# Designing a nanobody against squalene synthase HpnD

The target is squalene synthase HpnD from Verrucomicrobiota, and the binder is a nanobody; residues are numbered sequentially along each chain.

Target sequence: MSDCSPEEITKKSKSNLAFALYGLPKKRRTDMVTFYAFCRIVDDLADETEKPKKEREAELLRWKNGIENGFSSPNEIQLRIEDLINRHGIERELFIDLIRGMEMDLNGEAYETFDDLKLYCYRVASVVGLISLKLFGANFERSMDYAINLGYALQLTNIIRDLAEDYSLGRVYLPHEEIVSFGLSNNTLVESSGSKSFLELMKFQAERADVFYNIANEKLPPEDFRALKTARSMGKIYRSLLTKMKKDNFRVVEKRYRINSFKKIFLMIVS

Starting binder sequence: DVQLQASGGGSVQAGGSLRLSCVASQNLSSFKFSGWYRQVPGSQRERVALIAPYATDYAGSVEGRFTISRDNAKNSIYLQMNNLKPEDSAVYYCRAYFVNDYWGQGTQVTVSS

The structures and the binding changes described here are all computed by a structure prediction model, and none has been measured.

## F33->Y/F98->V

In the starting binder, the template here, F33 in CDR1 lies against the target's E178, S181 and F204. F98 in CDR3 covers F204, E207 and R208, and its backbone hydrogen-bonds to R208. The variant gives the first ring a hydroxyl and replaces the second with a small aliphatic side chain.

Predicted binding is greatly reduced, and the template stands. The model finds no reliable pose, so there are no new contacts to read. Valine probably covers less of F204 than phenylalanine does, but the pairing hides each substitution's share.

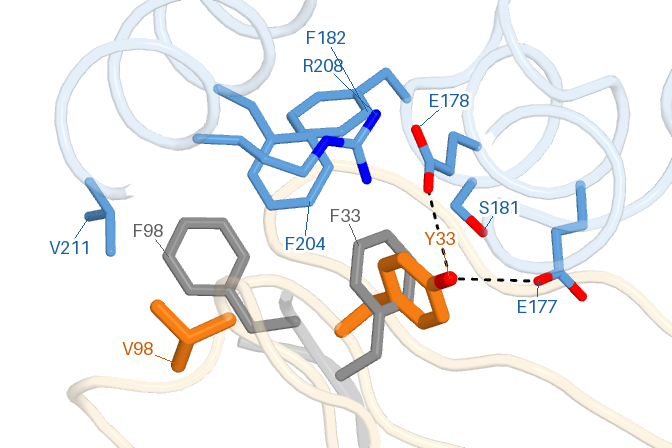
Close-up of F33->Y/F98->V, with target residues E178, S181, F204 and R208 among those drawn. Dashes in these pictures mark polar contacts in a single prediction; the text goes by what most predictions agree on, which may be fewer bonds.

## Y97->D/F98->L

Y97 in CDR3 hydrogen-bonds to the target's E177. This variant puts an acid there, and at F98, beside F204, E207 and R208, it exchanges the aromatic ring for leucine.

The result is a large loss of predicted binding, so the template is kept. Again no trustworthy pose emerges. A likely contributor is charge: aspartate would place a negative group near the acidic E177, where tyrosine offered a neutral hydroxyl. Leucine's part cannot be separated.

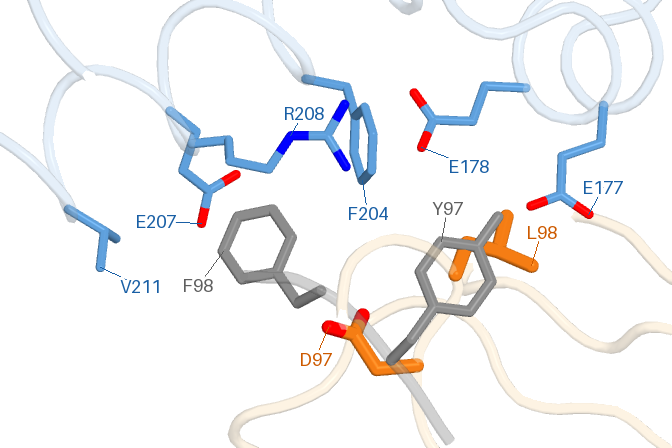
Close-up of Y97->D/F98->L laid onto the template's pose, with target residues E177, E178, F204 and R208 among those drawn.

## P53->S/F98->R

P53 in CDR2 rests on two target aromatics, F182 and F204. Serine is smaller and polar. At F98, which also covers F204, arginine brings length and a positive charge.

Predicted binding is greatly reduced, and the template does not change. The model is unsure where the binder sits, leaving the new contacts unknown. One plausible problem is that arginine carries the same charge as the target's R208, which F98 contacts in the template.

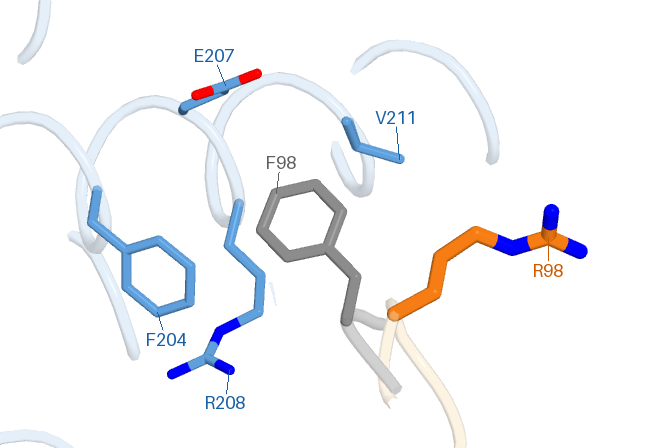
Close-up of F98->R laid onto the template's pose, with target residues F204, E207, R208 and V211.

## A55->Y/V99->Q

A55 in CDR2 only grazes the target's S181. V99 in CDR3 sits against R208, V211 and F212, while its backbone hydrogen-bonds to K118. The variant places a large aromatic side chain at the first position and a polar amide at the second.

The model predicts much weaker binding, and the template holds. It offers no dependable pose. Glutamine is probably a poor match for the greasy surface of V211 and F212, though the bulk of tyrosine at position 55 may matter too.

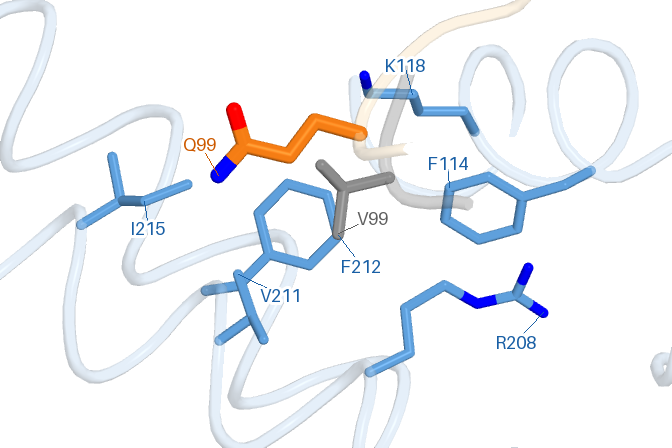
Close-up of V99->Q laid onto the template's pose, with target residues K118, R208, V211 and F212 among those drawn.

## P53->R/Y54->L

Here both substitutions fall in CDR2. P53 touches the target's F182 and F204; its neighbor Y54 lies over F182 and E200 and hydrogen-bonds to E200. Arginine replaces the proline and leucine the tyrosine.

Predicted binding is plainly reduced, so the template carries on. No pose is reliable enough to show what the new residues do. Leucine has neither tyrosine's ring nor its hydroxyl, which may weaken the contact with F182 and E200.

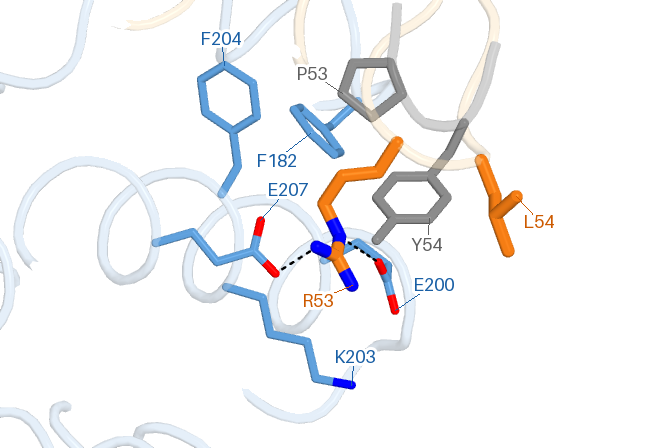
Close-up of P53->R/Y54->L, with target residues F182, E200, F204 and E207 among those drawn.

## Y54->F/F98->G

Phenylalanine at position 54 keeps the ring facing the target's F182 but drops the hydroxyl that bonds to E200. Glycine at position 98 removes the whole side chain that covers F204, E207 and R208.

Predicted binding falls by a large margin, and the template remains in place. The binder's placement is again uncertain. Losing all side-chain cover over F204 is the more drastic change on paper, but this variant does not isolate it.

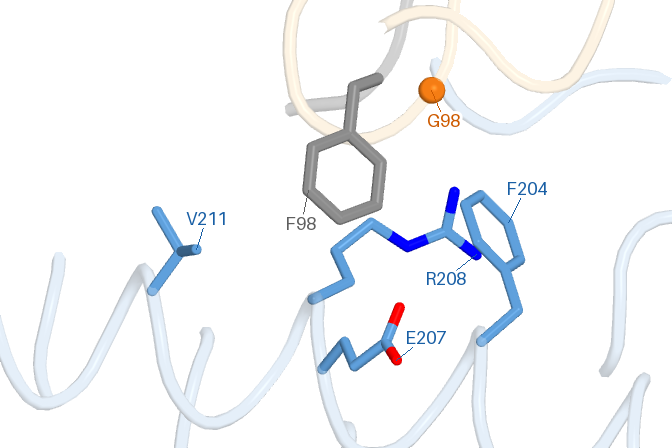
Close-up of F98->G, with target residues F204, E207, R208 and V211.

## P53->F/Y54->V

This variant moves the aromatic ring one place along CDR2: phenylalanine replaces P53, which touches the target's F182 and F204, and valine replaces Y54, which contacts F182 and E200.

Predicted binding is greatly reduced, and the template is unaltered. With no settled pose, the new contacts stay unknown. Valine is small and cannot form a side-chain hydrogen bond to E200, so a ring at position 53 probably does not make up for the missing tyrosine.

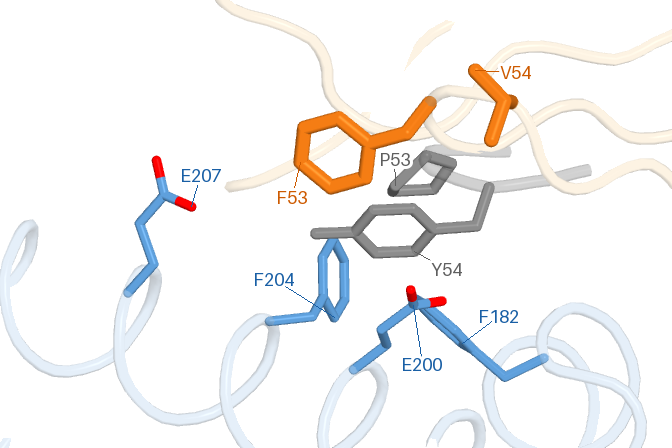
Close-up of P53->F/Y54->V, with target residues F182, E200, F204 and E207.

## A55->L/V99->Y

Leucine extends the side chain at A55, which has only slight contact with the target's S181. Tyrosine takes over from V99, the small aliphatic residue against R208, V211 and F212.

The outcome is a large reduction in predicted binding, and the template stays. The model cannot place this variant with confidence. Tyrosine is much larger than valine and may be too bulky for the space beside V211 and F212; leucine's effect is not separated from it.

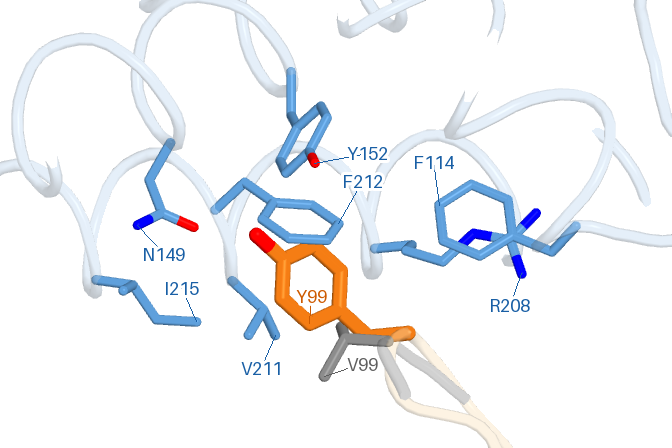
Close-up of V99->Y laid onto the template's pose, with target residues F114, R208, V211 and F212 among those drawn.

## A52->S/V99->I

A52 in CDR2 has only marginal contact with the target's S181. Serine adds a hydroxyl there, while isoleucine makes V99 slightly larger without changing its aliphatic character.

Predicted binding is improved, and this variant becomes the template. I99 keeps every contact V99 had, including the backbone hydrogen bond to K118, and F98 now reaches V211. S52 makes no steady contact. P53 comes away from F182 and F204, and Y54 trades its hydrogen bond with E200 for contact with F204. Isoleucine's extra bulk probably suits the greasy patch, but serine's share is unknown.

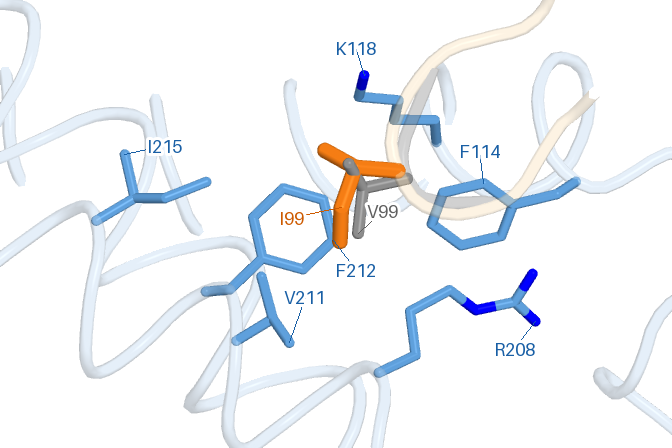
Close-up of V99->I, with target residues K118, R208, V211 and F212 among those drawn.

## K32->G/F98->Q

K32 in CDR1 lies on the target's F204 and forms a salt bridge with E207; glycine removes that side chain. At F98, now touching F204, E207, R208 and V211, glutamine substitutes a polar amide for the ring.

Predicted binding is greatly reduced, so the template is retained. No convincing pose is available. Both substitutions take away cover from F204, and the first also gives up an attraction between opposite charges. Either loss could contribute.

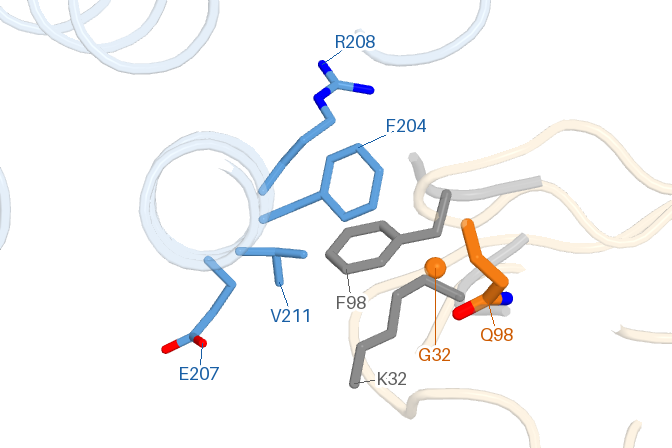
Close-up of K32->G/F98->Q, with target residues F204, E207, R208 and V211.

## A55->N/F98->D

Asparagine gives A55, at the edge of S181, a polar side chain. Aspartate replaces F98 and its contacts with the target's F204, E207, R208 and V211.

Predicted binding is improved, and this variant is the new template. The binder settles differently: N55 hydrogen-bonds to the backbone of V180 and touches G183, R47 forms a salt bridge with E112, and L50 meets S181. K32 loses F204 and E207. D98 sits near the acidic E207, which looks unfavorable, so the gain more likely comes from the new contacts elsewhere. The two substitutions remain unseparated.

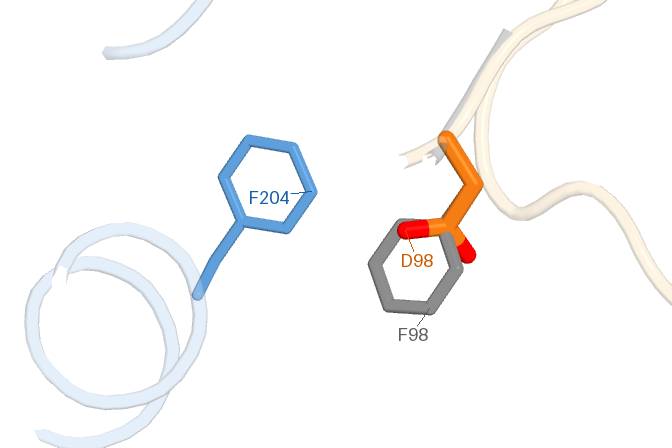
Close-up of F98->D, with the previous binder laid onto the new pose and target residue F204 drawn.

## L50->F/I99->L

L50 in CDR2 contacts the target's S181, and phenylalanine would enlarge it. I99 touches F204, E207, R208 and V211; leucine has the same number of atoms but branches at a different point.

Predicted binding drops sharply, and the template survives. The model gives no firm pose, so the contacts do not explain the result. Shape may matter at position 99, since leucine is as greasy as isoleucine, but the larger ring at position 50 could equally be responsible.

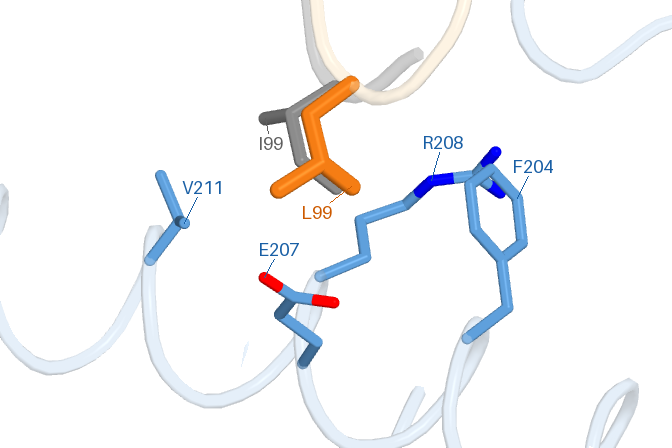
Close-up of I99->L, with target residues F204, E207, R208 and V211.

## F33->K/Y97->L

In this template F33 lies among the target's S181, F182 and F204, and Y97 lightly touches E177, E178 and S181. Lysine brings a charge to the first site; leucine removes the hydroxyl from the second.

Predicted binding is greatly reduced, leaving the template as it was. The pose is not dependable. Lysine's charge is probably a poor substitute for a ring between F182 and F204, while leucine cannot offer the polar group that tyrosine does.

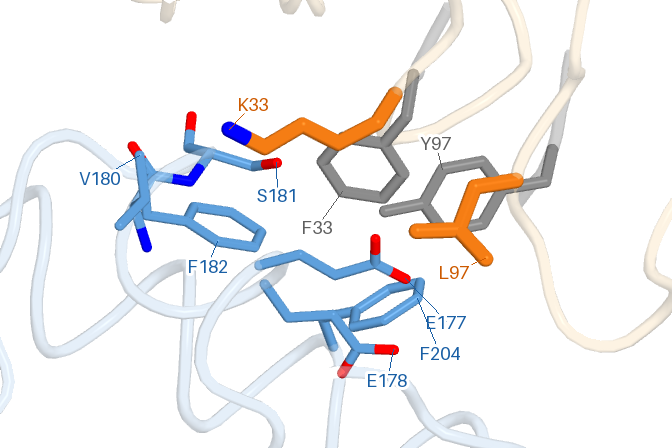
Close-up of F33->K/Y97->L laid onto the template's pose, with target residues E177, E178, F182 and F204 among those drawn.

## D101->G

D101 in CDR3 sits close to the target's D115, placing two negative charges near each other. Glycine, the only substitution here, removes both the charge and the side chain.

Predicted binding is greatly improved, and the variant becomes the template. G101 has only faint contact with D115. Y37 now hydrogen-bonds to E112, and L50 shifts from S181 to E177, while R47 lets go of E177 and I99 of F204. Relief of the repulsion is a likely reason, and the credit belongs to this one substitution.

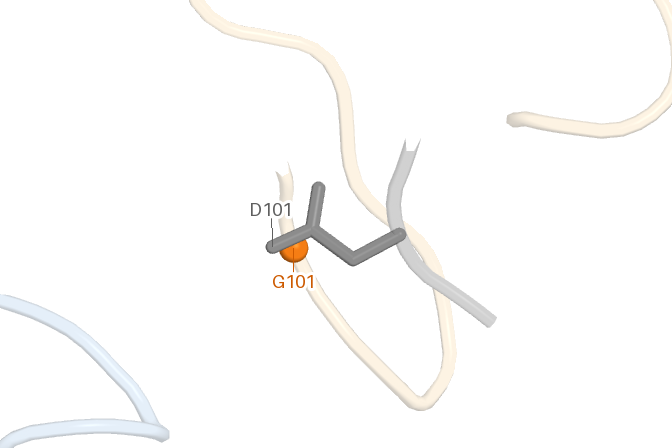
Close-up of D101->G, where no target residue is close enough to be drawn.

## G101->M

Methionine puts a long, uncharged side chain where G101 has little more than its backbone near the target's D115.

Predicted binding is greatly reduced, and the template is kept. M101 does make contact, with F114 and D115, and K32 regains F204. But F33 leaves F182 and F204 for E177 and E178, and L50 loses V180. The side chain's bulk probably disturbs the fit, so the absence of a negative charge is not enough at this position.

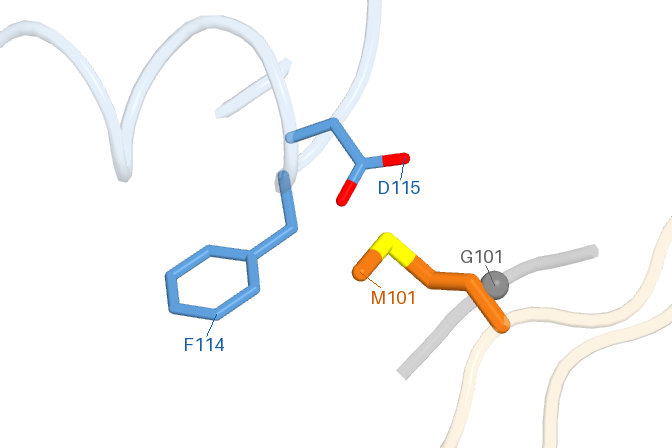
Close-up of G101->M, with target residues F114 and D115.

## L50->V/Y54->K

L50 touches the target's E177 and V180, and Y54 lies on F182 and E200. Valine shortens the first side chain; lysine replaces the second, ring and all, with a positive charge.

Predicted binding is greatly reduced, and the template is unchanged. V50 has only light contact with V180 and S181, and K54 ends up near K196, a probable repulsion. R95 forms a salt bridge with D115, but N55 loses G183 and I99 loses its backbone hydrogen bond to R208.

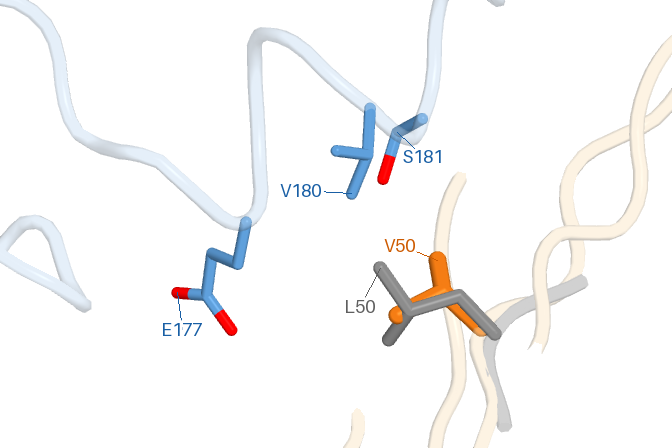
Close-up of L50->V, with target residues E177, V180 and S181.

## The best predicted design

The overall best is the D101->G variant, which carries A52->S/A55->N/F98->D/V99->I/D101->G relative to the starting binder. Its predicted binding is far better than the start's, and its modelled interface is confident.

Final binder sequence: DVQLQASGGGSVQAGGSLRLSCVASQNLSSFKFSGWYRQVPGSQRERVALISPYNTDYAGSVEGRFTISRDNAKNSIYLQMNNLKPEDSAVYYCRAYDINGYWGQGTQVTVSS

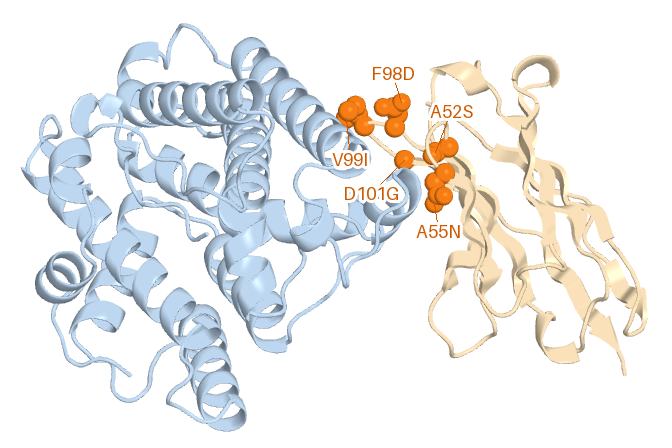
The whole final complex, with the target in pale blue, the binder in pale orange and the side chains that differ from the start as orange spheres.

## What this target wants from a binder

The predictions favor a small, uncharged residue at position 101, facing the target's D115. This is the clearest lesson, because both substitutions there were made alone: glycine helps greatly, while aspartate brings a like charge and methionine too much bulk.

At position 99, they favor a branched aliphatic side chain against R208 and V211. Isoleucine appears in the improved designs; glutamine, tyrosine and leucine all appear in poor ones, though always with a partner.

Aromatic residues look worth keeping at F33, over S181, F182 and F204, and at Y54, over F182 and E200. Y97 also seems valuable, bonding to S181 and the backbone of E177. Every replacement tried at these three sites coincides with weaker predicted binding, but never alone. L50, beside E177 and V180, carries the same caution about both larger and smaller side chains.

In CDR2, small polar residues suit the final pose: S52 hydrogen-bonds to the backbone of S181, and N55 to that of V180. Position 98 depends on context. Five replacements for phenylalanine accompany large losses, yet aspartate accompanies a gain once the binder has shifted, so it is best judged together with the pose.

The acidic patch of E112 and E177 favors basic or hydrogen-bonding partners, here R47, R95 and Y37, none of which was varied. Avoid adding negative charge near E177 or D115, and positive charge near K196.